# Mutating a minibinder against a YopX domain protein

A proline, the one residue whose side chain closes onto its own backbone, sits in a loop of the target, a YopX protein domain-containing protein from the Parcubacteria group. The site around it mixes nonpolar side chains with many acidic ones.

Target sequence: MKTIRTKSTKKGRDVSIVGEPINFRGIIYAPVNEQGVIFLFSKVHDDLGIKIEGIQQAYPDARGRRFNGRGWVEERIEFEYKASDFQTHGHDIEKCDIIVCWINDWQDCPIEVIELKNIIKEISK

Starting minibinder, 63 residues: QRKPSRRTRLKRLIAKNFVKNLLRQFRIYKKNGKKSRYARLFKGMTEEEAEKEAKEMEKELLQ

Co-folded model of the target and the binder:
Amino acid sequence: MKTIRTKSTKKGRDVSIVGEPINFRGIIYAPVNEQGVIFLFSKVHDDLGIKIEGIQQAYPDARGRRFNGRGWVEERIEFEYKASDFQTHGHDIEKCDIIVCWINDWQDCPIEVIELKNIIKEISK
Amino acid sequence: QRKPSRRTRLKRLIAKNFVKNLLRQFRIYKKNGKKSRYARLFKGMTEEEAEKEAKEMEKELLQ
């Protein structure tokens, strides 16, 4: 379901749109955009074993660090609402290591995708 | 019998996702010659060798 943002009315307010209820670690509703995905990721990055070394305005959005079975390696992270938005935005796949998203709609993505909907489900079991 | 803890279940999910992605990147590298950050690891490997390496990395992730 796409996020809907209407134009301002007489009172100049947008209609508030929220995601499905998740009630997860103080977050009541699921992300409806990239910023919501970033915020939810902040609640689970430790569970994923990903240390955050930096956040930036430029692509990719974040620098992480993770043990890969051989050493602690930098992970360049991009946040998307849907994994396929990565392609729509024209991001260079060779400059990113992980897509963190709410919904993974990109089968056979050539880089790692972490779908937060599945992650919080697994944590909450 | 002991149920796996939340932490253990999540570690298994993460390790399986990592292995799946690593082997997918191997196959793409071999098929297209496309550069990846794992190119040095993959150089000279057969698919069988890549599968063995991925299993060893998975074991280390699960310890």

All structures and binding outcomes here were computed, and none was measured. Each mutant was made from the running best, initially the starting design, and compared with it. Mutated residues always belong to the binder, and the partners they touch belong to the target.

## 1. Arg7Lys, Asn17Glu and Lys59Arg

Asn17, in the binder's first helix, hydrogen-bonded to target Glu112, while Arg7 and Lys59 had no stable partners. The mutant was predicted to weaken binding. None of the new residues held a contact. Glu17 was the likeliest cause, since it replaced a hydrogen-bond donor with a negative charge near another glutamate.

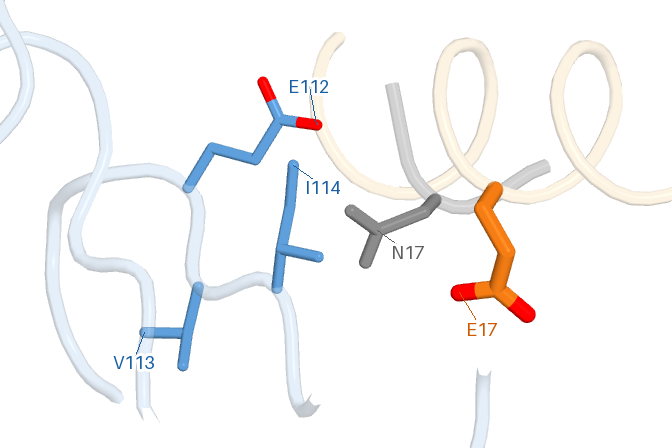
Asn17Glu near target Glu112, with the old side chain gray, the new one orange and target residues blue. Only one of the repeated predictions is pictured each time, with dashes for its possible hydrogen bonds; a bond that most other predictions lack is treated as absent in the text.

## 2. Arg6Tyr and Gln25Leu

In the first helix, Arg6 rested on target Ile123, near the like-charged target Arg25, and Gln25 grazed Pro110 and Ile111. Predicted binding weakened. Tyr6 kept Ile123, and Leu25 settled against Pro110, Ile111 and Glu112. However, binder Arg9, Asn17 and Asn21 lost hydrogen bonds, which may have offset the added packing.

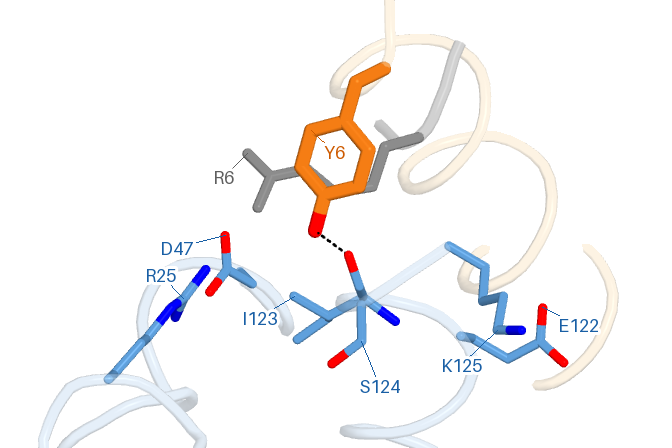
Arg6Tyr near target Arg25 and Ile123.

## 3. Glu60Leu

Glu60, in the second helix, lay against target Gly69. Leucine here was predicted to weaken binding. It kept that contact, while the same distant hydrogen bonds from binder Arg9, Asn17 and Asn21 disappeared. The local contacts did not explain the result.

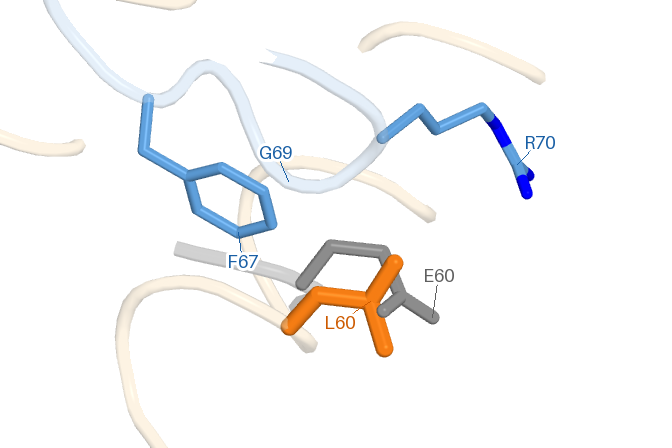
Glu60Leu near target Gly69 and Arg70.

## 4. Leu10Gln and Leu61Glu

Leu10, in the first helix, touched target Asp47 and Ile123, and Leu61, in the second, covered Phe67, Asn68 and Gly69. Together the mutations were predicted to weaken binding greatly, and the complex could not be modelled reliably. Both made a nonpolar contact residue polar, so either could have been responsible.

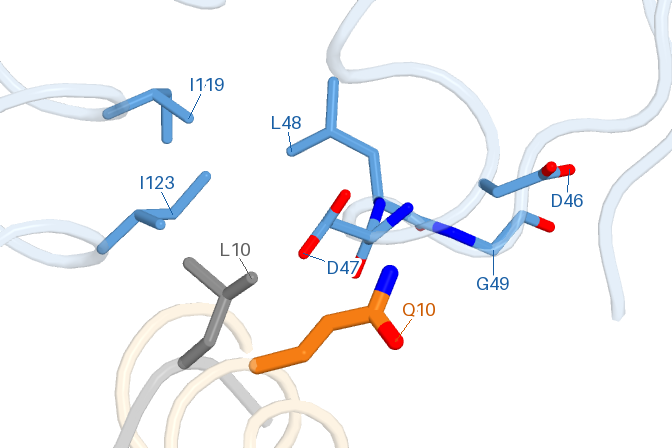
Leu10Gln, overlaid on the earlier pose, near target Asp47 and Ile123.

## 5. Leu13Phe, Ile14Leu and Ser36Thr

In the first helix, Leu13 leaned on target Glu122 and Ile14 on Leu48. Ser36, in the binder's loop, had no regular partner. This mutant was predicted to strengthen binding and became the running best.

Phe13 and Leu14 kept the same partners, Thr36 reached Ile111, and binder Tyr38 gained a hydrogen bond to target Glu75. Better nonpolar fit may have helped, though no mutation could be credited alone. Binder Asn17 and Asn21 lost their hydrogen bonds to target Glu112, so those were evidently dispensable.

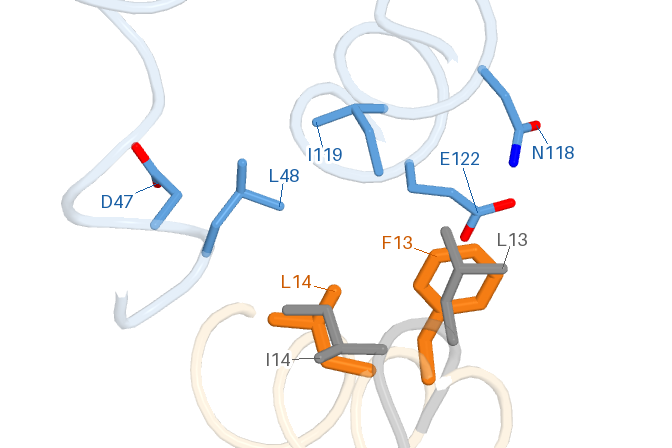
Leu13Phe and Ile14Leu near target Leu48 and Glu122.

## 6. Leu10Lys

Leu10 still lay against target Asp47 and Ile123. Lysine was predicted to weaken binding sharply, leaving no trustworthy pose. Even with acidic residues nearby, a positive charge did not substitute for leucine. Along with the Leu10Gln mutant, this suggested a need for nonpolar packing against Ile123.

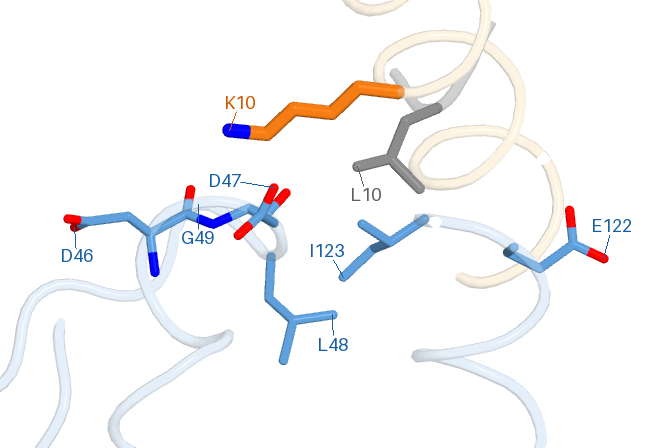
Leu10Lys, overlaid on the earlier pose, near target Asp47 and Ile123.

## 7. Phe18Arg and Glu60Leu

Phe18, in the first helix, contacted target Arg66 and Asn68. Glu60 now touched Gly69 and Arg70, forming a salt bridge with the latter. The pair was predicted to strengthen binding and was carried forward.

Arg18 lay along Arg66 despite their like charges and hydrogen-bonded to the Phe67 backbone. Leu60 kept the packing without the salt bridge, and binder Ile28 and Lys35 gained target Asp108 and Glu94, respectively. Glu60Leu alone had fared worse in an earlier background, which pointed toward Arg18 without isolating it.

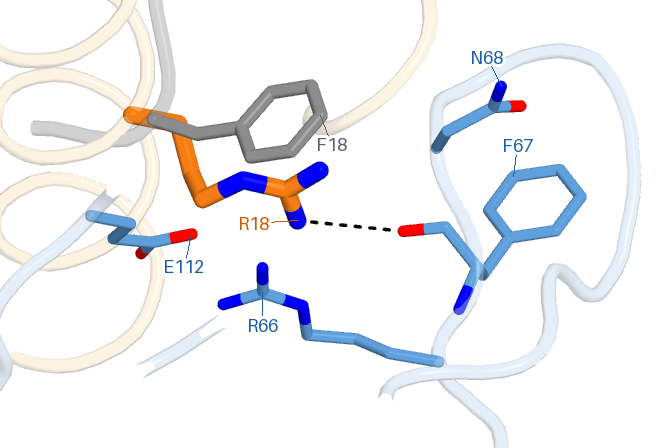
Phe18Arg near target Arg66 and Phe67.

## 8. Gln25Ile and Arg37Tyr

Gln25 now rested on target Pro110 and Ile111. From the loop, Arg37 formed salt bridges with Glu75 and Asp97 and a hydrogen bond to the Glu74 backbone. Predicted binding fell steeply, and no dependable pose emerged. Neutral tyrosine could not replace those salt bridges, a plausible cause, although β-branched isoleucine may also have suited the helix poorly.

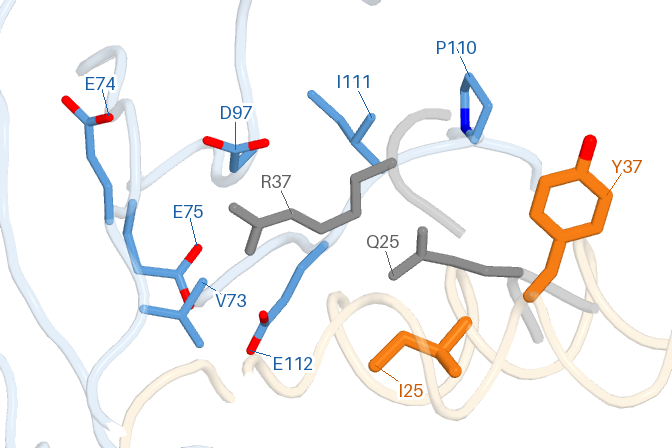
Arg37Tyr and Gln25Ile, overlaid on the earlier pose, with target Glu75, Asp97, Pro110 and Ile111.

## 9. Gln25Met and Tyr38Lys

Gln25 touched target Pro110 and Ile111, whereas Tyr38, in the loop, no longer had a steady partner. The combination was predicted to weaken binding. The binder shifted, with Met25 meeting Ile111 and Glu112 but missing Pro110, and Lys38 finding no partner. Binder Arg18 traded its backbone hydrogen bond for a salt bridge with target Glu112. Either mutation might have caused the shift.

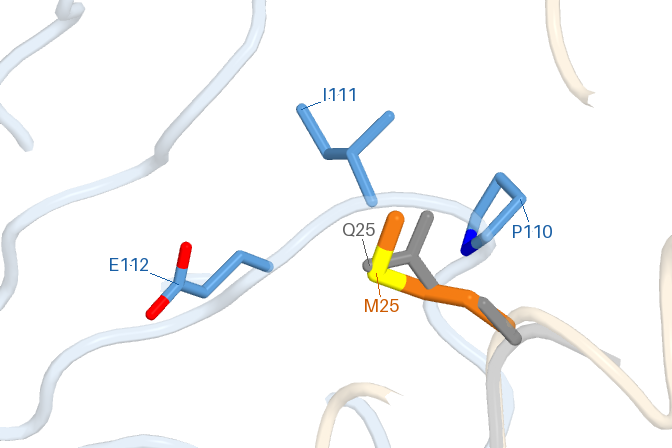
Gln25Met near target Pro110, Ile111 and Glu112.

## 10. Leu14Phe and Arg37Glu

Leu14 sat against target Leu48, and Arg37 bridged Glu75 and Asp97. These mutations were predicted to weaken binding severely. Phe14 spread across Asp47, Leu48, Ile119 and Ile123, but Glu37 lost all stable contact. Placing a negative charge at an acidic patch probably cost more than any extra packing could repay.

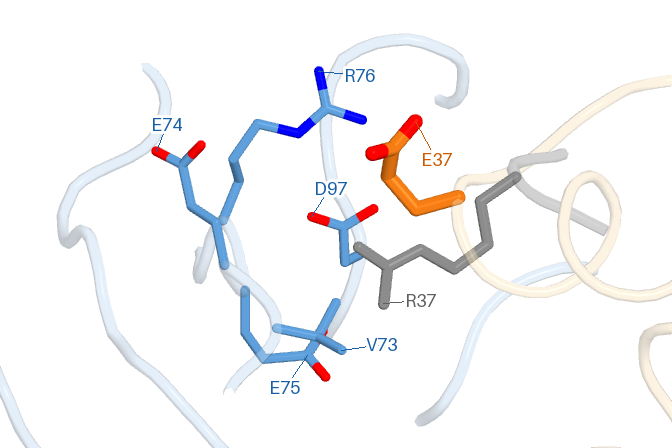
Arg37Glu near target Glu75 and Asp97.

## 11. Arg9Phe and Asn21Ser

In the first helix, Arg9 hydrogen-bonded to the backbone of target Glu122 and Lys125, and Asn21 lay against Glu112. Weaker binding was predicted. Both replacements only brushed those partners, probably because phenylalanine has no side-chain hydrogen-bond donor and serine has less reach.

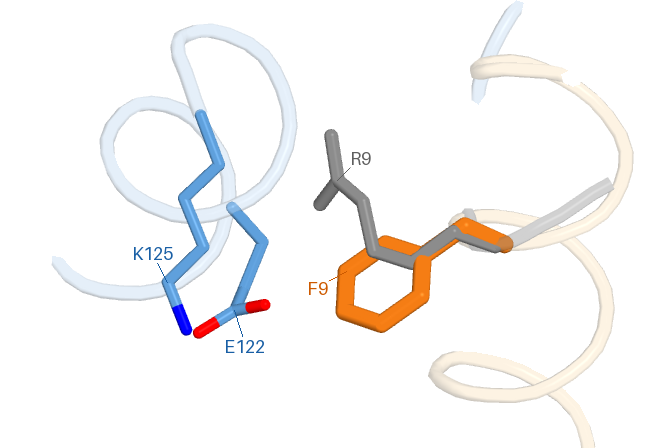
Arg9Phe near target Glu122 and Lys125.

## 12. Arg9Lys and Asn21Gly

The same positions changed again, with Arg9 starting on target Glu122 and Lys125, and Asn21 on Glu112. This time a large loss of binding was predicted. Neither new residue kept a contact. Charge alone apparently could not reproduce arginine's hydrogen bonding, and glycine may have loosened the helix as well as removing a side chain.

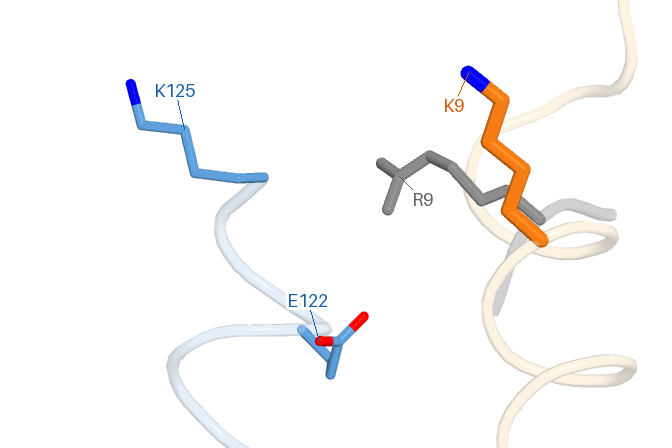
Arg9Lys near target Glu122 and Lys125.

## 13. Lys35Pro

Lys35, in the loop, rested against target Glu94. Proline was predicted to weaken binding greatly. That contact vanished, as did binder Lys34's contact with target Pro110 and binder Glu53's salt bridge with target Arg70. Proline restricts the backbone, so it may have reshaped the loop.

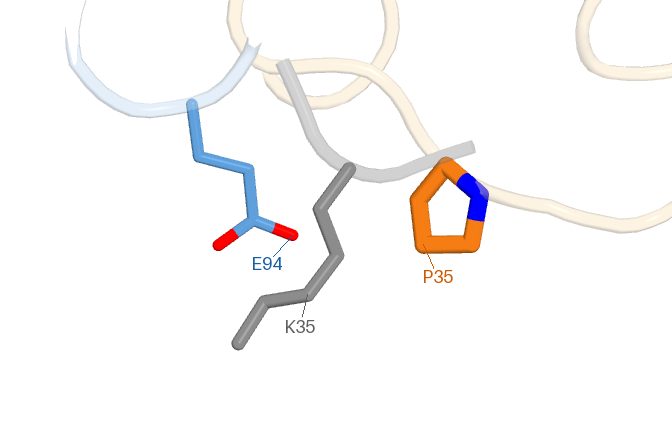
Lys35Pro near target Glu94.

## 14. Arg24Ile, Glu56Lys and Leu61His

Arg24, in the first helix, hydrogen-bonded to the backbone of target Cys109 and Ile111. In the second helix, Glu56 skimmed Arg70, and Leu61 touched Phe67 and Asn68. Predicted binding was far weaker, with no reliable placement of the binder. Isoleucine could not supply arginine's hydrogen bonds, Lys56 may have repelled Arg70, and histidine was more polar than leucine, but these effects could not be separated.

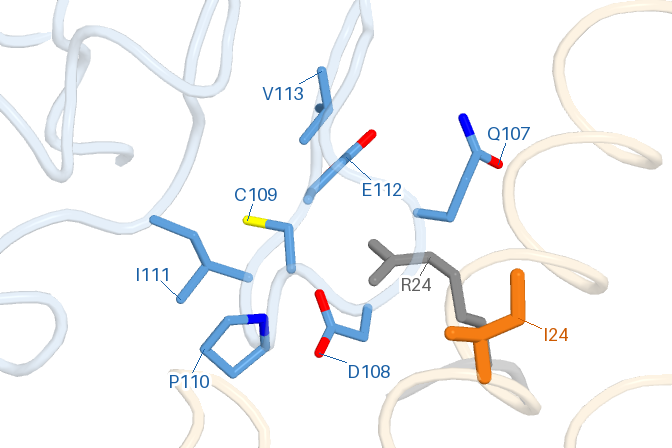
Arg24Ile, overlaid on the earlier pose, near target Cys109 and Ile111.

## 15. Lys35Asn and Leu61Phe

Lys35 contacted target Glu94, and Leu61 contacted Phe67 and Asn68. Predicted binding was essentially unchanged, so the running best stayed. Asn35 only grazed Glu94 and Phe61 kept just Asn68, while binder Asn21, Thr36 and Tyr38 gained contacts and Glu53 and Leu60 lost theirs. The tolerance of asparagine suggested that proline's penalty arose mainly from its backbone constraint.

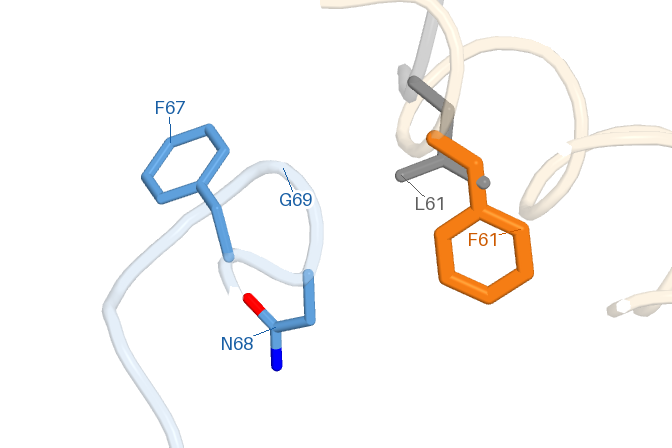
Leu61Phe near target Phe67 and Asn68.

## 16. Ser5Thr and Lys35Pro

Ser5, just before the first helix, had no lasting contact, and Lys35 lay against target Glu94. The mutant was predicted to weaken binding drastically and gave no credible pose. Proline had been damaging alone, making it the likely cause here too.

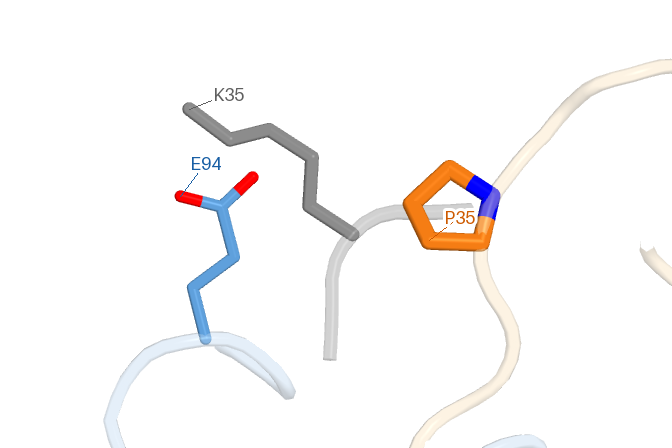
Lys35Pro, overlaid on the earlier pose, near target Glu94.

## 17. Phe13Val, Arg37Lys and Leu61Val

Phe13 touched target Glu122, Arg37 engaged Glu74, Glu75 and Asp97, and Leu61 met Phe67 and Asn68. The three mutations were predicted to weaken binding. Lys37 preserved the salt bridges but lost the backbone hydrogen bond. Val13 kept Glu122, and Val61 kept only Asn68. Retaining the positive charge may explain why the loss was milder than in the Tyr37 and Glu37 mutants.

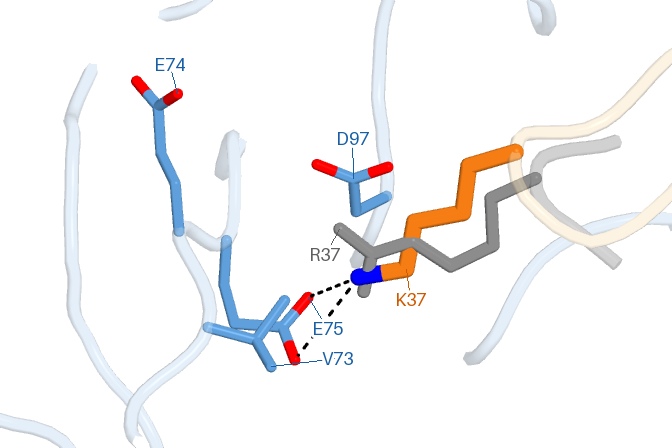
Arg37Lys near target Glu74, Glu75 and Asp97.

## 18. Gln25Met

Gln25 still lay on target Pro110 and Ile111. On its own, methionine was predicted to strengthen binding, and this mutant became the running best. Met25 kept both partners and added Glu112, its flexible nonpolar chain plausibly following the surface well. Binder Asn21 gained a hydrogen bond to the target Val113 backbone, and binder Arg27 a salt bridge with target Asp108, though binder Glu53 lost its own. In hindsight, mutant 9's loss probably came from Tyr38Lys or from the pairing.

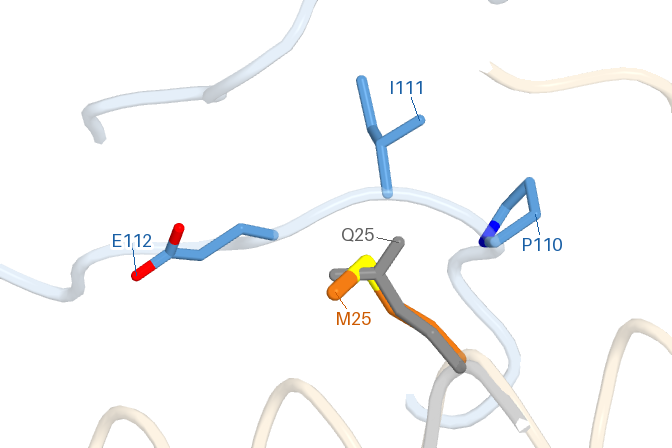
Gln25Met near target Pro110, Ile111 and Glu112.

## What the target wants from a binder

Mutant 18 was the best overall, carrying Leu13Phe, Ile14Leu, Phe18Arg, Gln25Met, Ser36Thr and Glu60Leu. Its interface was modelled with confidence, and it was predicted to bind far more strongly than the starting design.

Final sequence: QRKPSRRTRLKRFLAKNRVKNLLRMFRIYKKNGKKTRYARLFKGMTEEEAEKEAKEMEKLLLQ

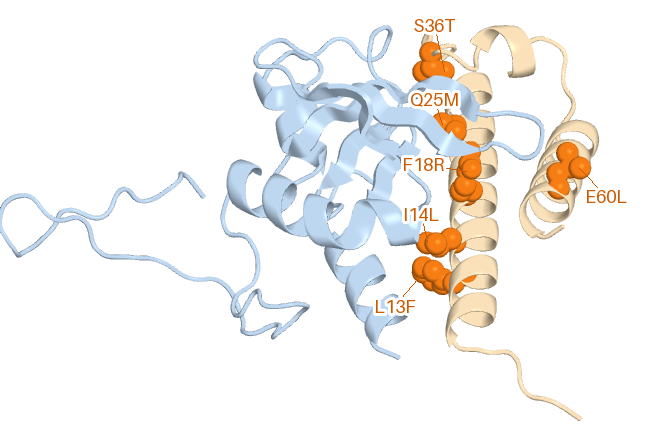
The final complex, with the target pale blue, the binder pale orange and side chains that differ from the start as orange spheres.

The predictions favored nonpolar side chains along the binder's first helix: Leu10, Phe13 and Leu14 against target Ile123, Glu122 and Leu48, and Met25 and Ile28 around target Pro110. In the second helix, Leu60 and Leu61 covered the target loop from Phe67 to Arg70.

They also favored binder arginines that reach the target's backbone: Arg18 at Phe67, Arg24 at Cys109 and Ile111, and Arg37 at Glu74, where it also paired with Glu75 and Asp97. Binder Arg9 and Asn21 appeared worth keeping, although they were only changed together and Arg9 had no steady contact in the final model.

The clearest predicted liabilities were lysine at binder position 10 and proline at 35. Mutants with several changes also argued against glutamine at 10, losing the positive charge at 37, removing Arg24, glycine at 21 and polar residues at 61.